# Side-chain swaps in a minibinder against a bacterial phosphatase

The target is a tyrosine-specific protein phosphatase domain-containing protein from Schleiferilactobacillus; the sequence here may cover only one domain. The binder is a helical miniprotein of 78 residues.

Target sequence: MTQRLLPITSGWNFRELGGYPTKTGETTKYHKILRSGGLEKLNKTDQQYLIDYGLNIDMDFRSTEEREDYPDVVPEGVRYIFNPVLAEDETQNSKTAAQLKEQMRQDPQNGYAHMLQVYRDIVHQTHTQDAYKRFFDALLTNEQDGQTLLFHCAAGKDRTGMGAYFFLSALDVPEDVILEDYLLTNTVTKERLADMVKAVRADGGNETMVKNIQSLYSVSADYLAAARHAIDNMSGSTPNYLKEVLSLSDDDLADLKRIYTEKK

Starting binder: MTIDELMKMFRKIKEKAKKGDNPKDIKNLLIQLIILLFRFLNDDDDDDDDDDDDDEEDVEIAFKLLDDIEQVFNYIKD

The two are predicted to dock like this:
């Protein structure tokens, strides 16, 4: 049985994307691709573990502000690539904020609605699309067996989860397997979220606030579905989106399968 | 509390976390900030003399702060 979570004690949500089946009978390679939360507190033991694992590229999806506040501890010899996924220009979503404010007054699901919109924005925004193009460019350069690319954001759930969705989709991993990988973040966050809920109730938070906190600090099949619906509306399918919006050629897709999958 | 006061509170919490203050104390401050942010978002007192564009920006900032709080929880590792 493949171990998903890496034994990293000074980090969060570190896991392997190897060992997944493709629709055409291949399996994703081990020691090629990792996803995680932030690297800002990696101790020397964990840095050495990642070096020995084959870590070659650290791709950071976080904002400039997040990087400045919590710089990655980049293990020796690892190439750091700064590739912020979310737009830092606030003007694109001003009317969405007004809609959310009105919903907050009327509906305890306003955190849920915010999260749905985050995933739709990831699909639609040109800046975000360009960042995922650069993600695939880096994946295509990481050709040697045993050389690992790690991609991460702060918690390893949303920006990183969509990166995993696009990557695994490009390899023809079945969508139910991709969803299972996406939802593993809830296993990792379960205890912390329960502690937050307890503390919020103890400090006088109501059940509306609890529901909103649960939505904001977990992942849901509905969030991934919102991204998939946006993709379907825009391009008809995820394979079309990968080719038409993320500009992956047939040669690029063949190269990704050669680099990241192996035949059974 | 105003959005600017909430932002200032968050910056102070981040500095305490970077300084290595007690993780339990930092967690308690973050929980208080979360509650204040949701109270800010749920404020029923509508002020007719304010610009609606300011309200939209403030809501976006409040959700950004709620998102950024997760990073601080990861940083202080329980």
């Amino acid at each position: 049985m493949t171990q998903r979570l890496l034994p990293i004690t000074s980090g969060w949500n570190f896991r392997e994307l190897g060992g997944y089946p493709t629709k055409t009978g291949e399996t994703t390679k081990y020691h090629k691709i990792l996803r995680s939360g932030g690297l800002e507190k990696l101790n020397k033991t964990d840095q050495q573990y990642l070096i020995d694992y084959g870590l070659n590229i650290d791709m950071d999806f976080r904002s400039t502000e997040e990087r400045e506040d919590y710089p990655d501890v980049v293990p020796e010899g690892v190439r750091y690539i700064f590739n912020p996924v979310l737009a830092e220009d606030e003007t694109q979503n001003s009317k969405t904020a007004a809609q959310l404010k009105e919903q907050m007054r009327q509906d305890p699901q306003n955190g849920y609605a915010h999260m749905l919109q985050v995933y739709r924005d990831i699909v639609h925004q040109t800046h975000t699309q360009d960042a995922y193009k650069r993600f695939f460019d880096a994946l295509l350069t990481n050709e040697q067996d045993g050389q690992t690319l790690l991609f991460h954001c702060a918690a390893g759930k949303d920006r990183t989860g969509m990166g995993a969705y696009f990557f695994l989709s490009a390899l023809d991993v079945p969508e139910d397997v991709i969803l299972e990988d996406y939802l593993l973040t809830n296993t990792v966050t379960k205890e912390r979220l329960a502690d937050m809920v307890k503390a919020v109730r103890a400090d006088g938070g109501n059940e509306t606030m609890v529901k909103n906190i649960q939505s904001l600090y977990s992942v849901s099949a509905d969030y991934l579905a919102a991204a998939r619906h946006a993709i379907d509306n825009m391009s008809g399918s995820t394979p079309n989106y990968l080719k038409e919006v993320l500009s992956l050629s047939d040669d690029d897709l063949a190269d990704l399968k050669r680099i990241y999958t192996e035949k059974k | 509390m105003t959005i600017d006061e909430l932002m200032k509170m968050f910056r102070k919490i981040k500095e305490k976390a970077k300084k290595g203050d007690n993780p339990k104390d930092i967690k308690n401050l973050l929980i208080q900030l979360i509650i204040l942010l949701f109270r800010f978002l749920n404020d029923d007192d509508d002020d007719d003399d304010d610009d609606d564009d300011d309200d939209e920006e403030d809501v976006e900032i409040a959700f950004k702060l709620l998102d950024d709080i997760e990073q601080v929880f990861n940083y202080i590792k329980d």

The target's site includes a largely nonpolar helical surface (Met196, Val200, Met209, Ile213, Leu216, Tyr217), an acidic stretch (Glu65, Glu66, Asp69), the basic Arg192, and loops bearing Trp12, Lys41 and Ala154.

All structures here are computed, and every verdict on binding is a prediction from a modeled interface, with nothing measured. Each step makes one or two swaps in the parent, the best design so far, and is ranked against it.

## Step 1: F63N

F63N, in binder helix 3, ranks lower. The parent's Phe63 lies against target Leu100, His114 and Leu216, whereas asparagine reaches only His114. Binder Leu41 and Glu60 also lose packing contacts. A small polar amide probably cannot cover this mostly nonpolar surface as a ring does. Phe63 stays.

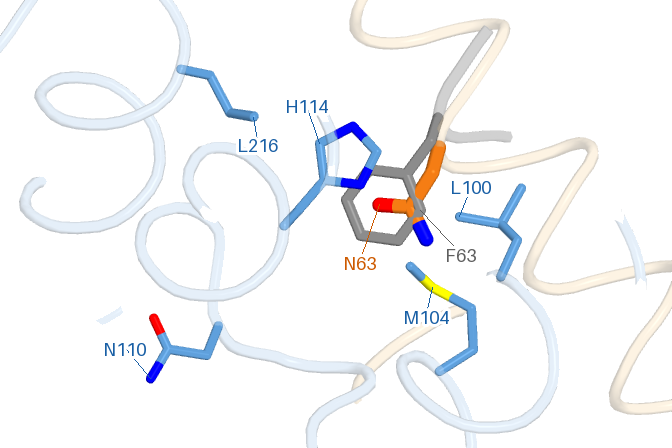
F63N, with the old side chain in gray, the new in orange, and target residues including Leu100, His114 and Leu216 in blue. Here and below, any dashes link polar atoms that lie close in one sampled model; the text goes by what most predictions agree on, which may be fewer bonds.

## Step 2: F38A and Q71M

Together, F38A and Q71M rank far lower and are dropped. In the parent, Phe38 on helix 2 nestles among target Met209, Asn212, Ile213 and Leu216, while Gln71 on helix 3 hydrogen-bonds to target Glu40. The variant cannot be placed reliably, so its contacts are unknown. Losing the ring, the polar amide or both could be responsible.

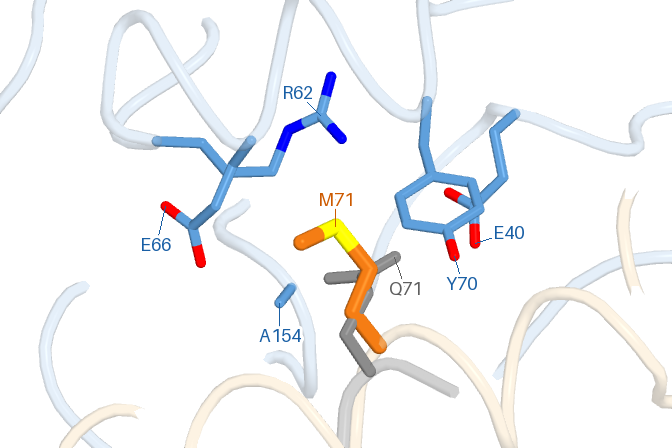
Q71M with target Glu40, Tyr70 and Ala154.

## Step 3: I31V and F73I

The rank is about the same with I31V and F73I, so the parent stands. On binder helix 2, Val31 inherits isoleucine's contacts with target Ala199 and Val200. On helix 3, Ile73 meets target Arg192 and Met196, as phenylalanine does. Both positions seem to tolerate a smaller hydrophobic side chain.

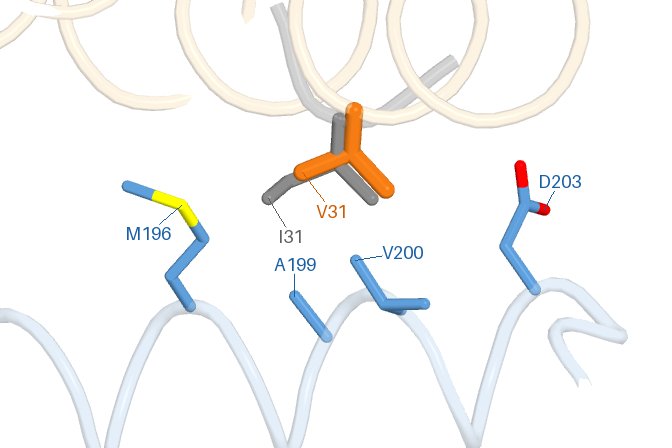
I31V with target Ala199 and Val200.

## Step 4: D55P

D55P ranks about level with the parent and is not kept. Asp55, in binder helix 3, forms a salt bridge with target Lys101, which proline only grazes. That ion pair apparently contributes little, as is common when water competes for the charges.

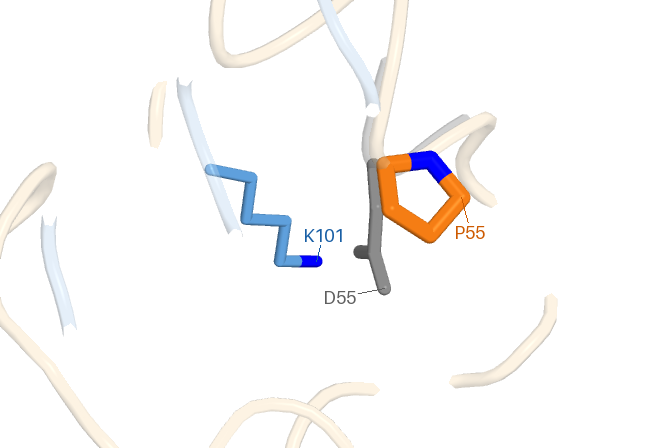
D55P with target Lys101.

## Step 5: E70F

With E70F, the design ranks higher. Glu70, in binder helix 3, rests on target Ala155 and Tyr217 and pairs with the charge of Lys157. Phenylalanine gives up the salt bridge but touches all of these residues and adds target Trp12. Elsewhere, binder Ile34 gains target Met196, while binder Phe38 loses target Leu216 and binder Asp55 loses its bridge.

A ring plausibly suits these aromatic surroundings better than a carboxylate, which is costly to strip of water. The E70F design becomes the parent.

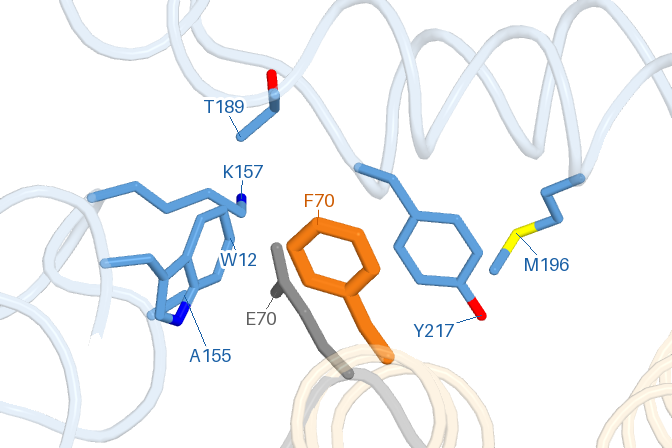
E70F with target Trp12, Ala155, Lys157 and Tyr217.

## Step 6: K18P

The K18P swap lowers the rank and is discarded. Lys18, in binder helix 1, lies against target Asp69 and forms a salt bridge with it. Proline makes no lasting contact, and binder Phe70 also loses target Trp12. The missing charge may matter, but so may proline's tendency to disrupt a helix, since it lacks a backbone amide hydrogen.

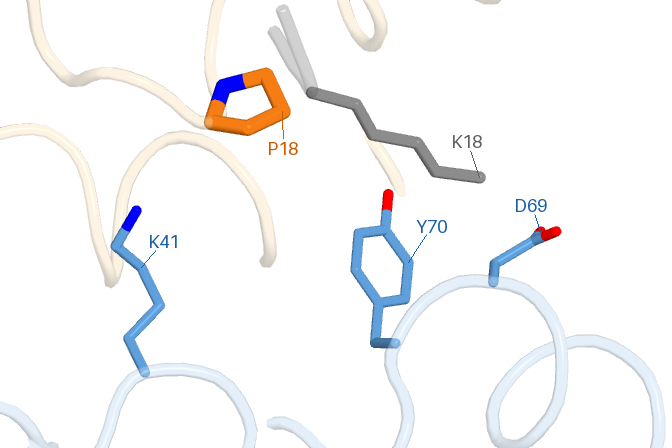
K18P with target Lys41, Asp69 and Tyr70.

## Step 7: D55N and N74D

D55N with N74D, both in helix 3, ranks higher. Binder Asn74 touches target Trp12 and hydrogen-bonds to Arg192. Aspartate keeps the Trp12 contact, makes a salt bridge with Arg192, and adds packing and a hydrogen bond to target Tyr217. Binder position 55 goes from brushing target Lys101 to no stable contact. Binder Phe70 gains target Ile213 and Leu216, while binder Ile34 and Leu66 lose contacts.

An acid facing arginine is an attractive explanation, although neither swap is tested alone. Both pass into the new parent.

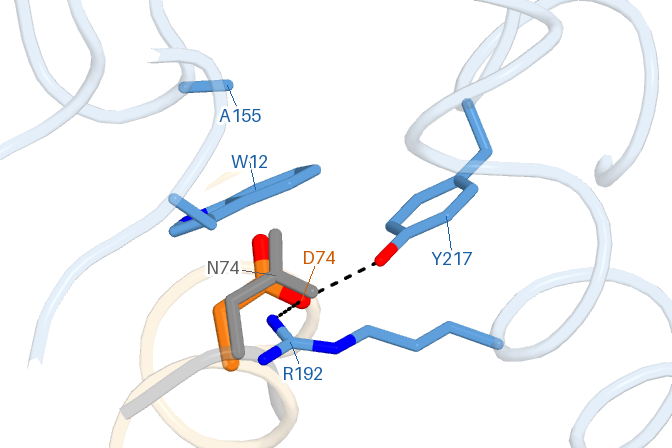
N74D with target Trp12, Arg192 and Tyr217.

## Step 8: F38H and D74K

A lower rank follows F38H and D74K, and neither is kept. Binder His38 retains phenylalanine's contacts with target Met209, Asn212 and Ile213, though its ring is more polar. Binder Lys74 reaches the backbone of target Ala154 but forfeits the Arg192 salt bridge and the Tyr217 hydrogen bond. Binder Lys18 and Lys64 lose their bridges too. Charge reversal near an arginine and added polarity on a nonpolar patch could each contribute.

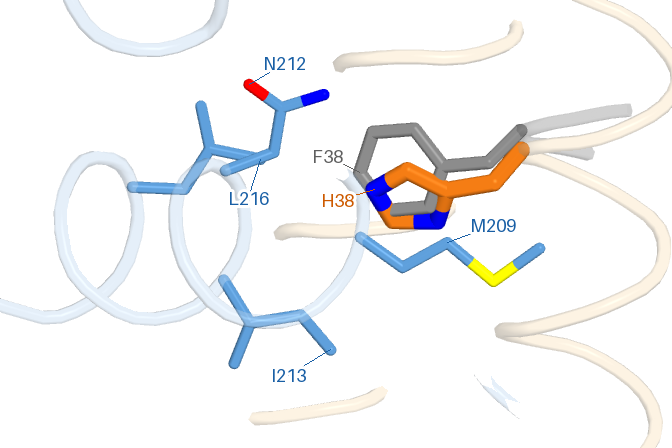
F38H with target Met209, Asn212 and Ile213.

## Step 9: K14F and I35Y

The design carrying K14F and I35Y ranks far lower. On binder helix 1, Phe14 replaces a salt bridge to target Asp69 with packing against Asp69 and Tyr70. Binder Lys18 also loses its bridge, although binder Arg11 gains one. On helix 2, Ile35 touches target Asp203, Gly205 and Met209, while tyrosine keeps only Met209. Poorer charge pairing, an ill-fitting ring or both may explain the fall. The parent is unchanged.

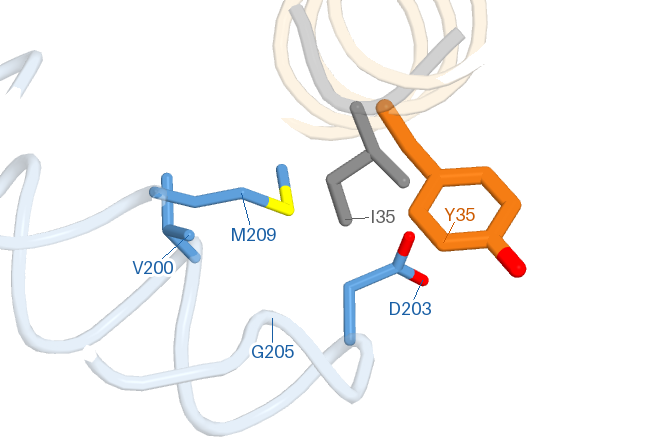
I35Y with target Asp203, Gly205 and Met209.

## Step 10: F38Y and E56M

F38Y plus E56M ranks far lower and is set aside. Binder Tyr38 keeps target Met209 and Asn212 but loses Ile213, and binder Phe63 loses target Leu216. On helix 3, Met56 meets target Ser94, Ala97 and Ala98, where glutamate has no regular partner. The added hydroxyl may disturb the nonpolar packing, but its effect cannot be separated from methionine's.

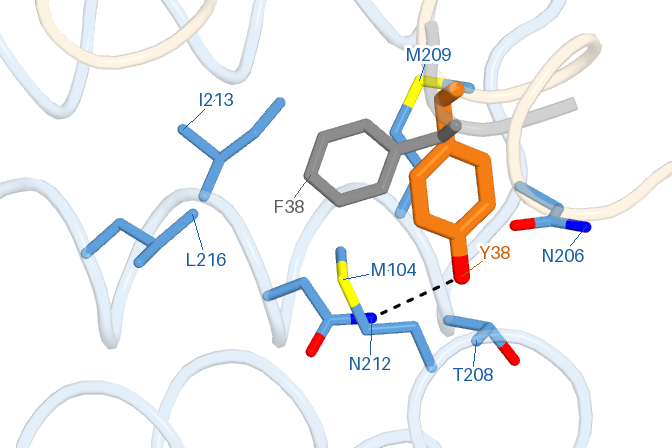
F38Y with target Met209, Asn212, Ile213 and Leu216.

## Step 11: E60A and Q71R

Swapping in E60A and Q71R sends the rank far lower, so the parent remains. Binder position 60 only skims the target with either side chain. Binder Arg71 turns glutamine's hydrogen bond with target Glu66 into a salt bridge, but also brings its charge near target Arg159. Binder Lys18 loses a hydrogen bond as well. Repulsion may outweigh the new bridge, though E60A could share the blame.

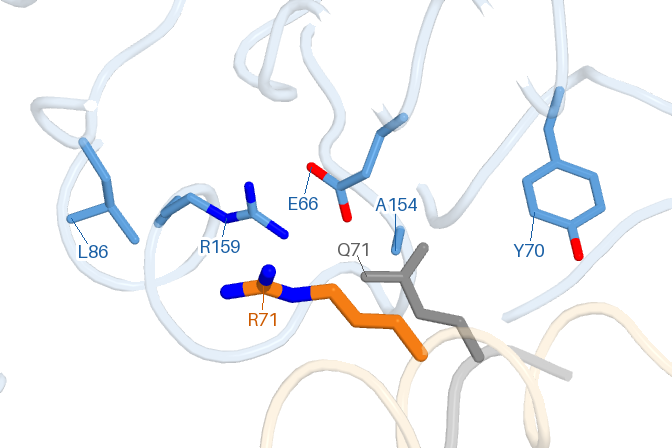
Q71R with target Glu66, Ala154 and Arg159.

## Step 12: K64D and I76Q

K64D and I76Q, both in helix 3, rank lower as a pair and are dropped. Binder Lys64 bridges to target Glu65, whereas aspartate finds no partner. Binder Gln76 loses isoleucine's faint contact with target Lys41, and binder Gln71 parts from target Glu66. Despite some gains elsewhere, another acid probably suits this acidic stretch poorly; the share due to I76Q is unknown.

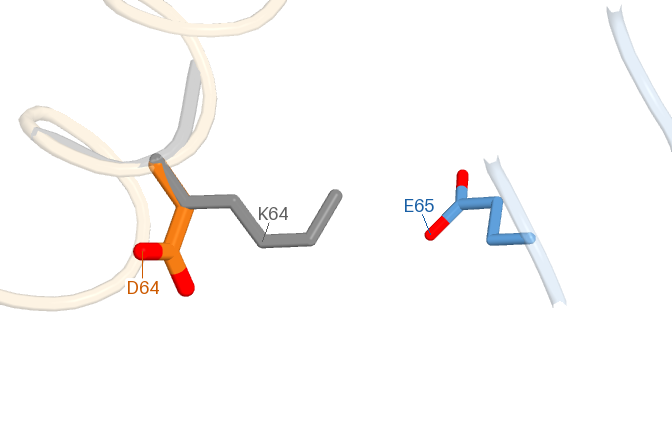
K64D with target Glu65.

## Step 13: D45V and D78N

The loop swaps D45V and D78N rank higher. Binder position 45 has no persistent target contact before or after. At the binder's C-terminus, Asp78 is similarly unengaged, but asparagine leans on target Lys41 and hydrogen-bonds to Arg192. Binder Lys27 gains a salt bridge to target Asp195, and binder Ile35 and Phe73 gain packing on target Val200 and Arg192, respectively.

The benefit may come from these contacts or from trimming the binder's considerable negative charge. Neither swap is isolated, and both are carried forward.

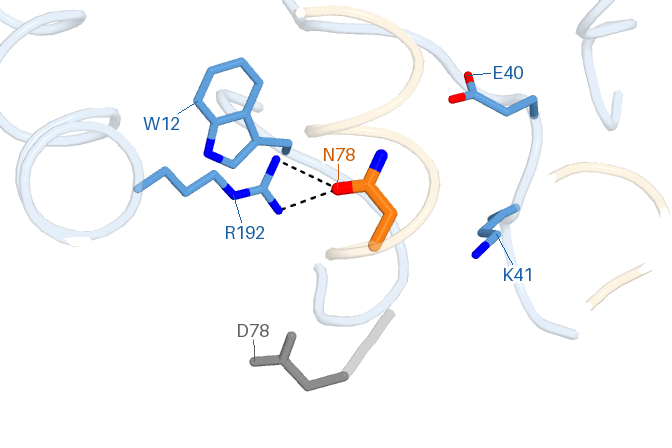
D78N, with the old binder laid onto the new pose, beside target Lys41 and Arg192.

## Step 14: F38S and F63L

With F38S and F63L, the design ranks far lower and is discarded. The parent's Phe38 contacts target Gln109, Met209, Asn212 and Ile213, and its Phe63 contacts target Met104, Gln109, Gly111, His114 and Leu216. The variant has no trustworthy modeled placement. Removing both rings probably takes away much of the interface's hydrophobic center.

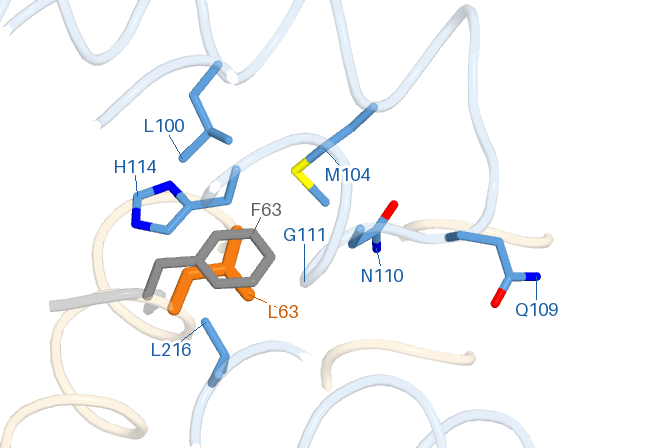
F63L with target Met104, Gln109, His114 and Leu216.

## Step 15: Q71Y

Q71Y leaves the rank essentially unchanged. Binder Gln71 hydrogen-bonds to target Glu66 and touches Ala154. Tyrosine hydrogen-bonds to target Glu40 and Arg62 instead, and extends its packing to Tyr70. The position evidently has room for a large neutral side chain, but broader contact brings no clear predicted gain. Gln71 stays.

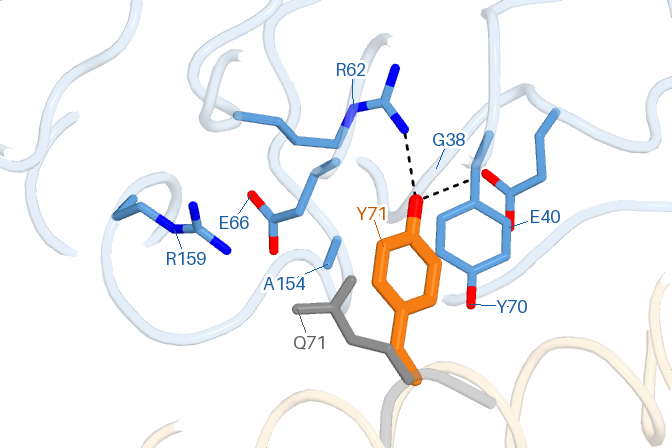
Q71Y with target Glu40, Arg62, Glu66 and Tyr70.

## Step 16: R39D

R39D ranks about even with the parent and is not adopted. Arg39, in binder helix 2, makes only glancing contact with target Gly204 and Met209, and aspartate just brushes Met209. Charge seems to matter little at this rim position.

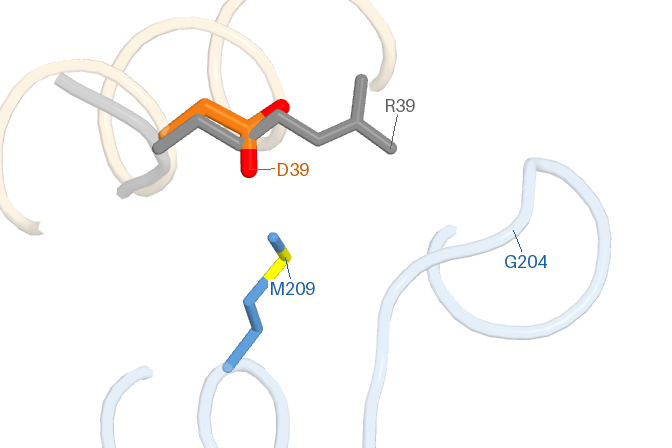
R39D with target Gly204 and Met209.

## The final design

The best design comes from step 13. It carries D45V, D55N, E70F, N74D and D78N, ranks far higher than the start, and has a confidently predicted interface.

Final binder: MTIDELMKMFRKIKEKAKKGDNPKDIKNLLIQLIILLFRFLNDDVDDDDDDDDDNEEDVEIAFKLLDDIFQVFDYIKN

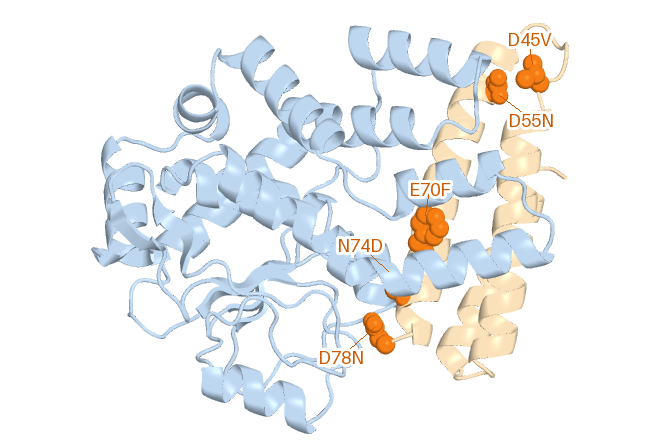
The final complex, with the target in pale blue, the binder in pale orange, and side chains that differ from the start as orange spheres.

## What this target wants

The predictions favor aromatic side chains at binder positions 63 and 70, each supported by a single swap. Phe63 sits by target Met104, His114 and Leu216, and Phe70 ends up against target Met196, Leu216 and Tyr217. Binder Phe38, on target Met209 and Ile213, also appears worth keeping: every design replacing it ranks lower, although each carries a second swap. Aliphatic residues at binder positions 31, 34 and 35 extend this surface.

Around it, the models favor complementary polar groups: binder Lys14 and Lys18 toward target Asp69, Lys64 toward target Glu65, and Asp74 and Asn78 toward target Arg192. Most of this evidence comes from paired swaps. Binder position 71 accepts neutral glutamine or tyrosine, while 31, 39, 55 and 73 tolerate the changes tried.

The predictions argue against shrinking the central rings or making them polar, and against proline at binder position 18. More tentatively, they disfavor a bulky ring at 35, an acid at 64, and positive charge at 71 or 74, where target arginines lie close.